# Substitutions in a minibinder against a glutathione transferase

The target is glutathione transferase from Acrobeloides nanus.

Target sequence: MILGLAGQDDFESAYLDSIADAQKDFYLEVEPYYCACGYGEGDKEKFHKDLFTPAAKRHLPIIEKMLKQSGYGFYAPGGLSWVDFFMAEQTHTFSGFDPETYKQYPEILKHKERVYNLPQLKDYIKSRKQTPT

Starting binder, 89 residues: SFLERYFERLFDLKADKISPSLGPMILFVLKVFYLILKFLNEPVSEESKEIVEEVIEKLEKDPSDVEAIKKIVEEIKEAFKKLFKKIFR

A model of the two together, with the target as the first chain:
Amino acid sequence: MILGLAGQDDFESAYLDSIADAQKDFYLEVEPYYCACGYGEGDKEKFHKDLFTPAAKRHLPIIEKMLKQSGYGFYAPGGLSWVDFFMAEQTHTFSGFDPETYKQYPEILKHKERVYNLPQLKDYIKSRKQTPT
Amino acid sequence: SFLERYFERLFDLKADKISPSLGPMILFVLKVFYLILKFLNEPVSEESKEIVEEVIEKLEKDPSDVEAIKKIVEEIKEAFKKLFKKIFR
Repeated sequence: MILGLAGQDDFESAYLDSIADAQKDFYLEVEPYYCACGYGEGDKEKFHKDLFTPAAKRHLPIIEKMLKQSGYGFYAPGGLSWVDFFMAEQTHTFSGFDPETYKQYPEILKHKERVYNLPQLKDYIKSRKQTPT
Repeated sequence: SFLERYFERLFDLKADKISPSLGPMILFVLKVFYLILKFLNEPVSEESKEIVEEVIEKLEKDPSDVEAIKKIVEEIKEAFKKLFKKIFR
């Protein structure tokens, strides 16, 4: 179990890194919107229109494709890995900021729910404090 | 891994090099770390869990809280290293 979280081999480990890097790039493109939604900084409506909407249109289809390529609902072909927790947490935050955009990518939302409903996590997820970020 | 590299850089940061703009990414990475701890049911001291929860709460309110970042760096460095060795051997 622990060894499976890092990837099956060096190729899969690099693939996991590439997924996280893609989400980091998306975050960096939309950072002003993230901070407006999470911390009340700046002009949320302007940043949504000018930054988030166009970036989501570029990034989310690519992310969804990466998820679909695995064939069974986690990003890595070998199964659950650290990147699933990474991507689920980002999806939770971003879909909370813009649920209308994320409903267009149901496989990404289903993935977040799949991770959050893992038996080891579901009670913690239900009990943790709800925050914008 | 991206996650491992990020934590290694965090633990090497000096207090005077911590930018307020790092807070949101640090908060996110801490929340991912906490999910992994819960998934693995990793035995950590109750004190370490309390520190992580305290820092998360502080950074949710103020992502530029340098003292909260310093606290996590100083207090749970060894627990993070042990977990990462189990994940990323």

All structures and outcomes here are a model's predictions, plausible but not verified by experiment.

## Round 1: P63V + K86S

The binder's loop residue P63 rests against target Y39, and K86, in helix 4, against target I2. How does P63V + K86S look for binding?

Poor; predicted binding deteriorates. V63 still meets Y39, but S86 makes no lasting contact. Serine may be too short to reach I2, or the loop may miss proline's rigidity.

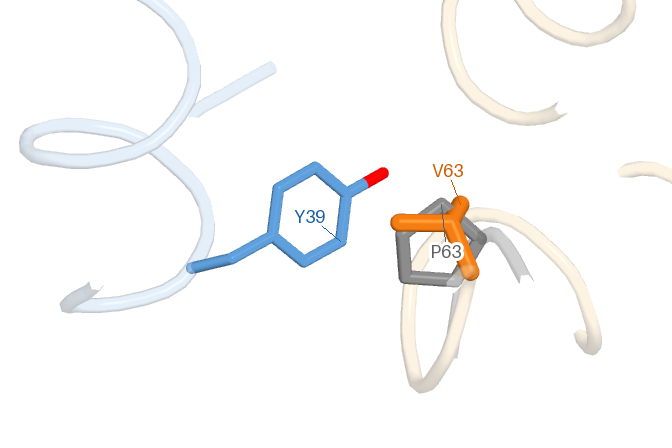
P63V beside target Y39, with the old side chain gray, the new one orange and target residues blue. Throughout, dashed lines are the polar contacts of just the one model drawn; the text follows the consensus of the predictions, so the two can differ.

## Round 2: K31G + F88Y

In binder helix 2, K31 forms a salt bridge with target E89 and hydrogen-bonds to the backbone of target T133. Binder F88, near the C-terminus, lies against target A6 and W82. How should K31G + F88Y rank against the running best?

Far below it in predicted binding. The model cannot place this variant reliably. Glycine removes the charged side chain and tends to weaken helices, while tyrosine adds a hydroxyl at a nonpolar patch; either could contribute.

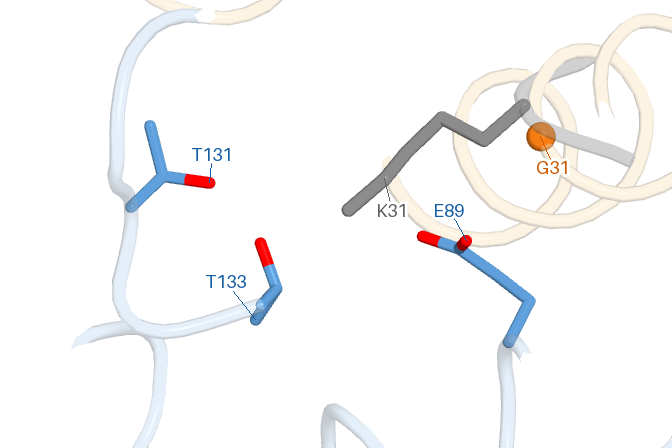
K31G laid onto the earlier design's pose, with target E89, T131 and T133.

## Round 3: L27V + L40D

In binder helix 2, L27 grazes target Y39 and T133, and L40 sits against target I2 and L5. Up, down or flat: binding after L27V + L40D?

Sharply down, the model predicts. The binder shifts, V27 has no steady partner, and D40 only brushes target L3. A carboxylate probably suits this greasy patch badly.

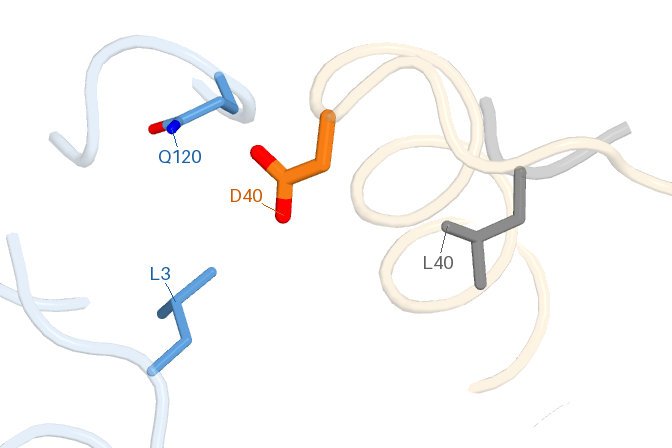
L40D with target L3 and Q120, the old binder laid onto the new pose.

## Round 4: S21K + P24I

Early in binder helix 2, S21 just reaches target E31, and P24 leans on target Y34. What verdict would you give S21K + P24I?

Favourable; predicted binding goes up. K21 forms a salt bridge with E31, and I24 nestles among target Y27, Y34 and Y39. Charge pairing and fuller coverage of the aromatic rings both plausibly help. Both substitutions enter the running best.

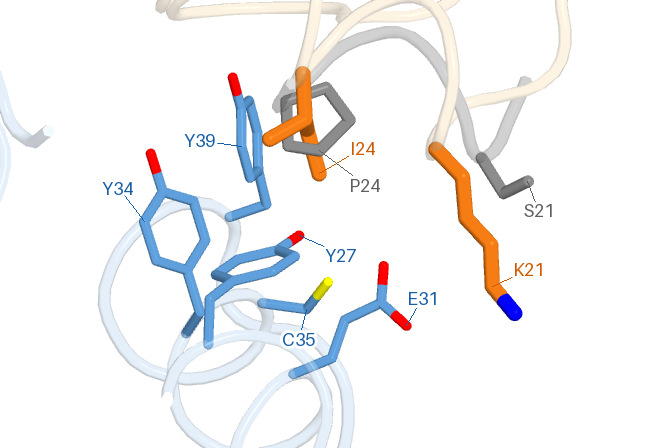
P24I and S21K with target Y27, E31, Y34, C35 and Y39.

## Round 5: F28Q + K38R

In binder helix 2, F28 contacts target F86, E89 and Q90, and K38 lies along target Y124. How does F28Q + K38R compare with the running best in affinity?

It is predicted to outperform it. Q28 hydrogen-bonds to Q90, and R38 stays on Y124. An amide may suit this partly polar site, and arginine's flat tip may suit the tyrosine ring. Both are carried forward.

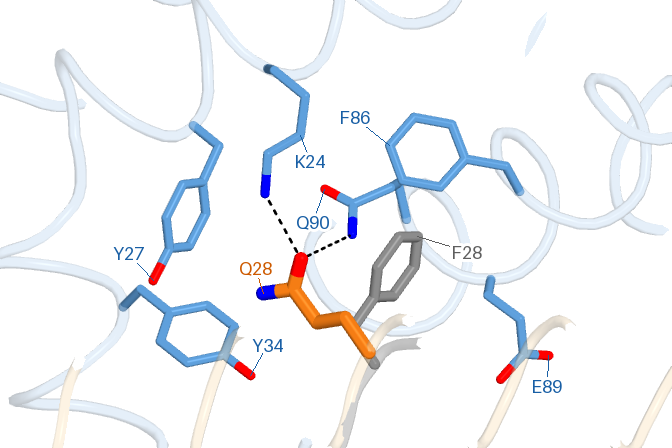
F28Q with target K24, Y27, Y34, F86, E89 and Q90.

## Round 6: L35D + E53D

Binder L35, in helix 2, sits among target F85, E89, L121 and Y124; binder E53, in helix 3, skims Y124. How does L35D + E53D look?

Very poor; modelled binding deteriorates steeply. The binder moves and D53 loses touch. D35 gains a hydrogen bond to Y124 and a salt bridge with target R128, but these apparently cannot replace leucine's hydrophobic contact with F85 and L121.

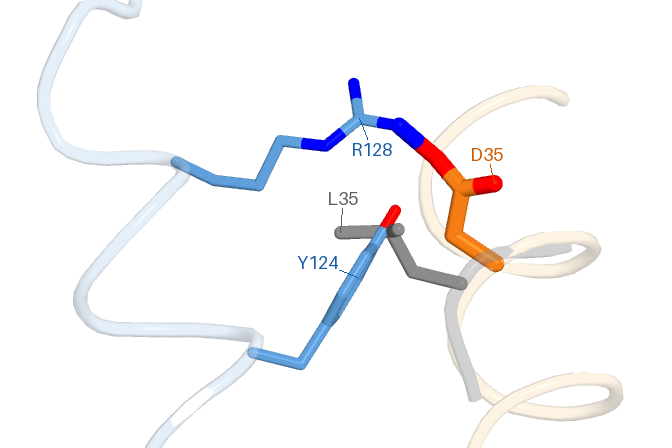
L35D with target Y124 and R128, the old binder laid onto the new pose.

## Round 7: K31N + F39M

Binder K31 now hydrogen-bonds to target T133, while binder F39, late in helix 2, occupies a pocket of target L80, F85, L118, Q120 and L121. Where should K31N + F39M rank?

Far below the running best in predicted binding. N31 loses T133 and hardly reaches target E89, and M39 keeps the pocket except for L80. Asparagine is probably too short, and methionine may fill the space less well than a ring.

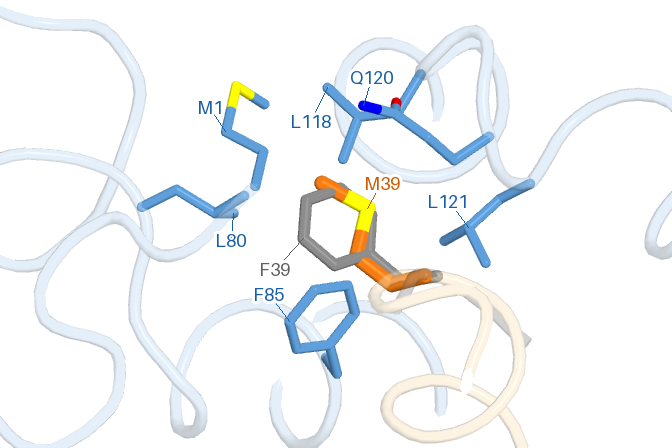
F39M with target M1, L80, F85, L118, Q120 and L121.

## Round 8: D62L + K86I

The binder's loop residue D62 grazes target Y39, and its K86 now only brushes target I2. Does D62L + K86I send binding up, down or nowhere?

Far down, by prediction. Neither new residue holds a contact, and binder helix 3 loses polar links to target Y39, K129 and T131. Aspartate may help shape the loop, but the slight original contacts do not explain so large a drop.

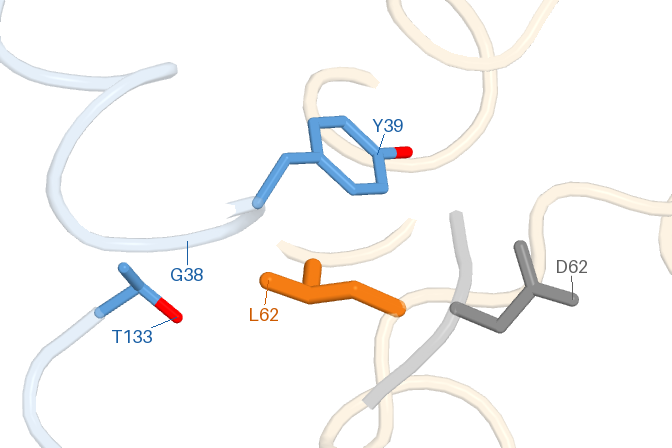
D62L with target G38, Y39 and T133.

## Round 9: K31E + L59F

Binder K31 holds target T133, and L59, in binder helix 3, makes a backbone hydrogen bond to target Y39. What is the verdict on K31E + L59F?

Strongly unfavourable; computed binding falls. The pose shifts and F59 has no stable contact. E31 on the binder pairs with target R128 and Y124, but sits near the like charge of target E89. Repulsion may add to the loss of T133, which lysine reaches.

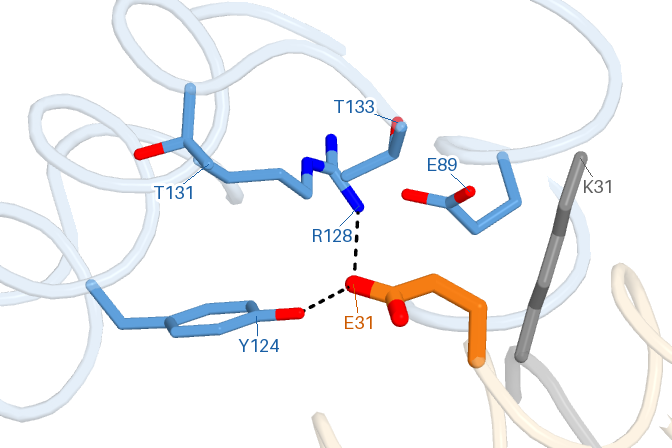
K31E with target E89, Y124, R128, T131 and T133.

## Round 10: Q28K + R38K

Binder Q28 hydrogen-bonds to target Q90, and binder R38 rests on target Y124. How does the affinity of Q28K + R38K compare with the running best?

It is expected to fall far short. K28 gives up Q90 and lies against target Y27 and Y34, while K38 keeps Y124. Earlier designs accommodated K38, so suspicion falls on the new charge at 28.

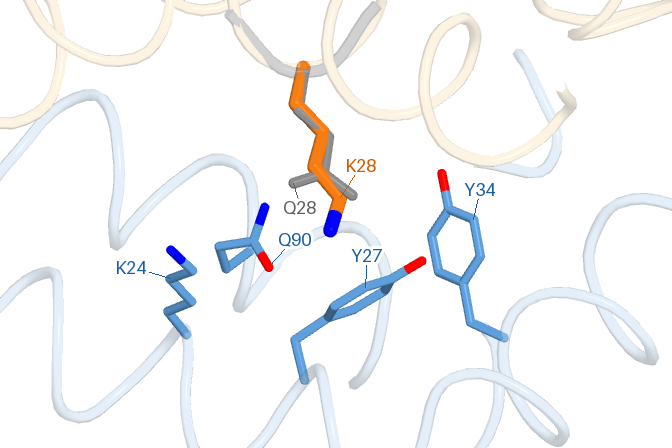
Q28K with target K24, Y27, Y34 and Q90.

## Round 11: F39Y + L59Q

Binder F39 fills the pocket around target F85 and L121, and the backbone of binder L59 bonds to target Y39. How does F39Y + L59Q look?

Unremarkable, with predicted binding about unchanged. The new tyrosine keeps all of phenylalanine's partners, suggesting that the pocket accepts either ring. Q59 loses the backbone bond, which therefore seems dispensable. The running best stays as it is.

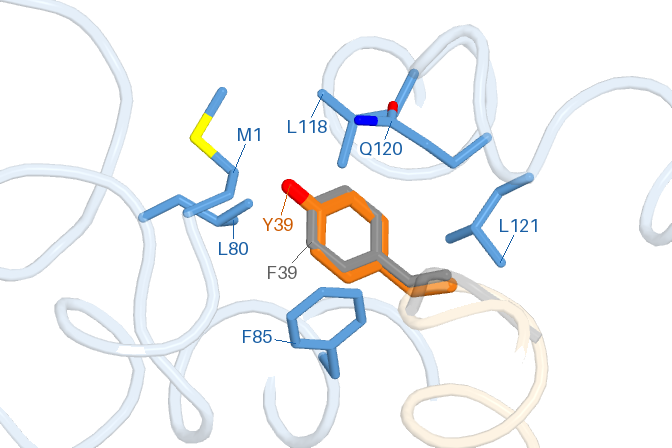
F39Y with target M1, L80, F85, L118, Q120 and L121.

## Round 12: I87H + F88V

Near the binder's C-terminus, I87 touches target L5, and F88 covers target A6 and W82. How should I87H + F88V be ranked?

Below the running best in modelled binding. Neither replacement keeps a steady contact. Histidine is probably too polar for this patch, and valine may be too small to cover it.

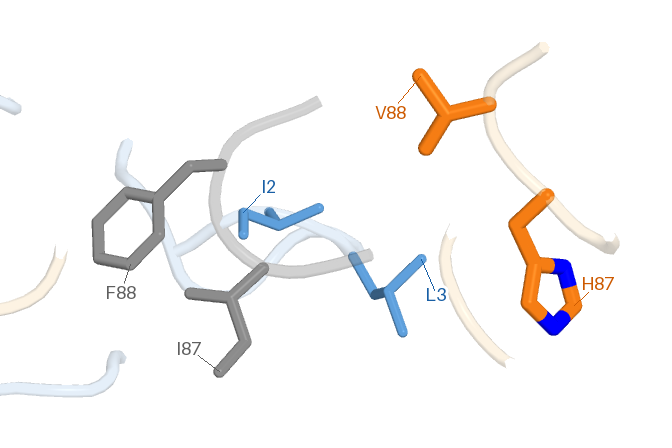
I87H and F88V with target I2 and L3, the old binder laid onto the new pose.

## Round 13: R5Y + L35F

R5, in binder helix 1, just reaches target D21, and binder L35 is surrounded by target F85, E89, L121 and Y124. Up, down or flat after R5Y + L35F?

Down, in the prediction. Y5 finds no partner, whereas F35 keeps leucine's neighbours and adds target Y116, I125 and R128. Wider contact need not mean better fit: the ring may crowd the site, or losing arginine near an acidic surface may cost more.

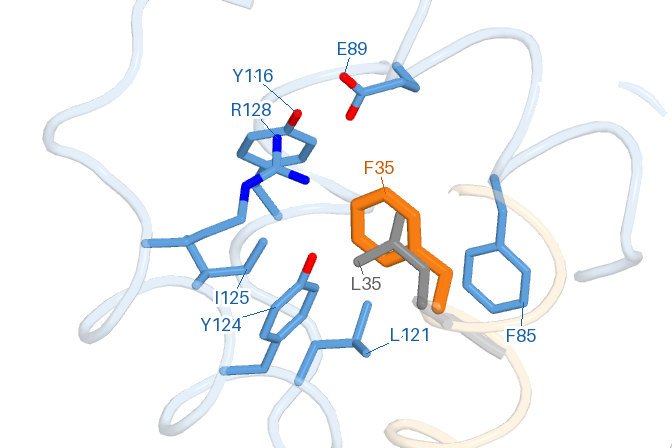
L35F with target F85, E89, Y116, L121, Y124, I125 and R128.

## Round 14: L27A + F88P

Binder L27 lightly touches target Y39 and T133, and binder F88 lies on target A6 and W82. What verdict does L27A + F88P earn?

Very unfavourable; predicted binding drops. Both positions lose contact, the binder shifts, and its helix 1 loses contacts with target W82 and F86. Proline cannot supply the ring's surface, and shrinking L27, as in round 3, may remove support within the binder.

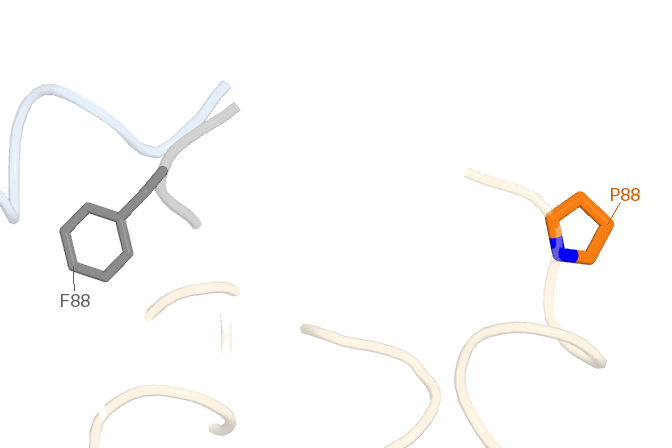
F88P, with the old binder laid onto the new pose and no target residue close enough to draw.

## Round 15: P63Y + F88W

Binder P63 meets target Y39, and binder F88 meets target A6 and W82. How does P63Y + F88W compare with the running best?

Its predicted affinity falls far short. Both replacements keep these partners, and Y63 adds a hydrogen bond to target E41, so the local contacts do not explain the result. Elsewhere, binder Q28 and K31 lose hydrogen bonds, perhaps because the added bulk disturbs the fit.

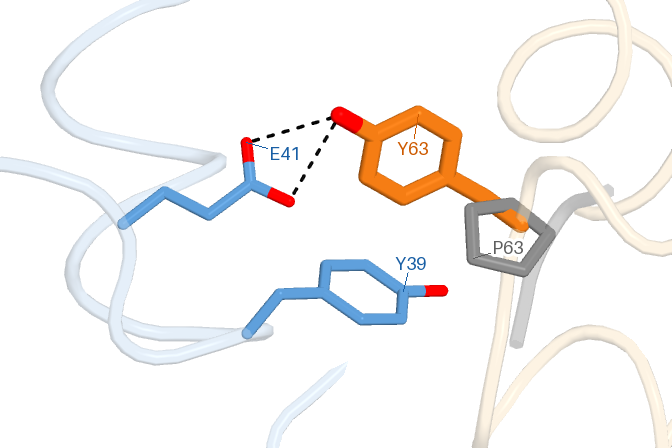
P63Y with target Y39 and E41.

## Round 16: L3S + L22E

L3, in binder helix 1, rests on target W82, while L22, in helix 2, has no regular target contact. How does L3S + L22E look?

Promising; predicted binding improves. S3 keeps W82 and gains a backbone hydrogen bond to target D17, while binder F2 gains target D17 and D21, and binder Y6 gains target F86. A smaller residue may let helix 1 settle closer. E22 touches no target residue, but may share the credit. Both are carried forward.

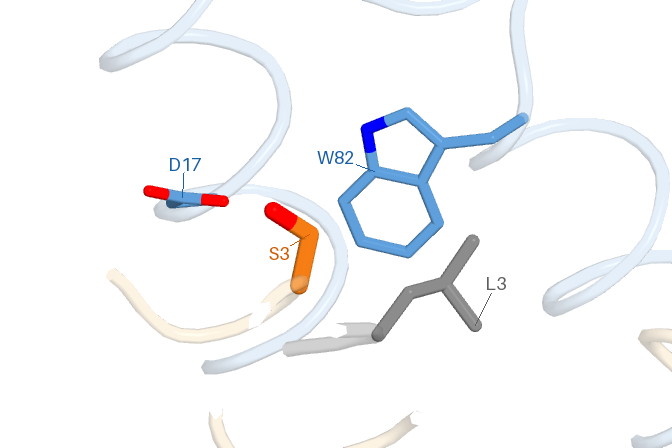
L3S with target D17 and W82.

## Round 17: Y6K + E57Y

Binder Y6 lies against target F86, and E57, in binder helix 3, forms a salt bridge with target K129. Where should Y6K + E57Y rank?

Below the running best in computed binding. K6 loses F86, and binder F2 loses target D17, D21 and K24. Y57 touches target K129 and T131 but cannot form the salt bridge. Both the lost ring and the lost charge pair probably matter.

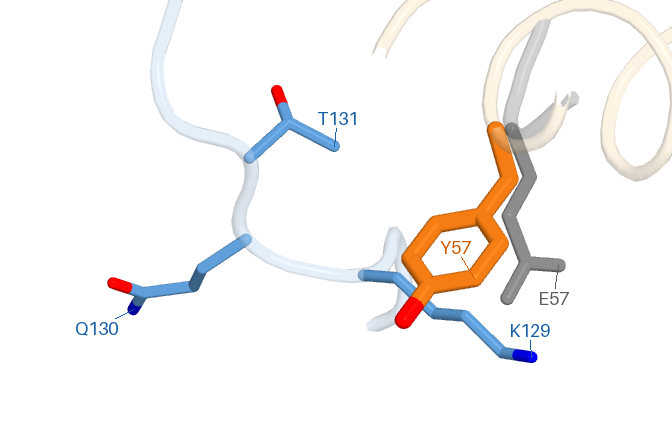
E57Y with target K129, Q130 and T131.

## The best design overall

The round 16 design carries L3S + S21K + L22E + P24I + F28Q + K38R. It is predicted to bind far better than the start, with a confidently modelled interface.

Final sequence: SFSERYFERLFDLKADKISPKEGIMILQVLKVFYLILRFLNEPVSEESKEIVEEVIEKLEKDPSDVEAIKKIVEEIKEAFKKLFKKIFR

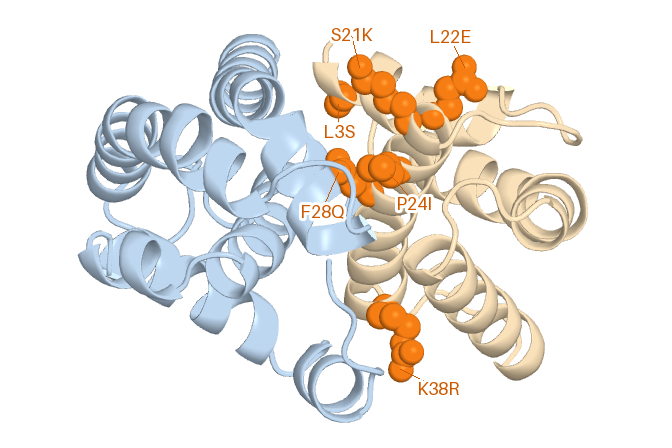
The final complex, with the target pale blue, the binder pale orange and side chains that differ from the start as orange spheres.

## What this target wants

Because substitutions came in pairs, single-position preferences are inferences. The predictions favour a hydrophobic core on binder helix 2: V32 and I36 against target F85, leucine at 35, phenylalanine or tyrosine at 39, and leucine at 40 by target I2 and L5. Binder F2, Y6, F7 and F88 cover the target's W82 and F86 region, I87 meets target L5, and I24 meets target Y34 and Y39.

Around this core, they favour binder K21 opposite target E31, K31 and E60 at target T133, E57 at target K129, and R38 along target Y124. Serine suits binder position 3, and neutral glutamine suits 28, where it finally hydrogen-bonds to target Y27.

They disfavour acids at binder positions 31, 35 and 40, lysine at 28, and a shorter residue at 27. Every variant replacing binder K31, P63, K86 or F88 also has weaker predicted binding, even when the new side chain adds contacts.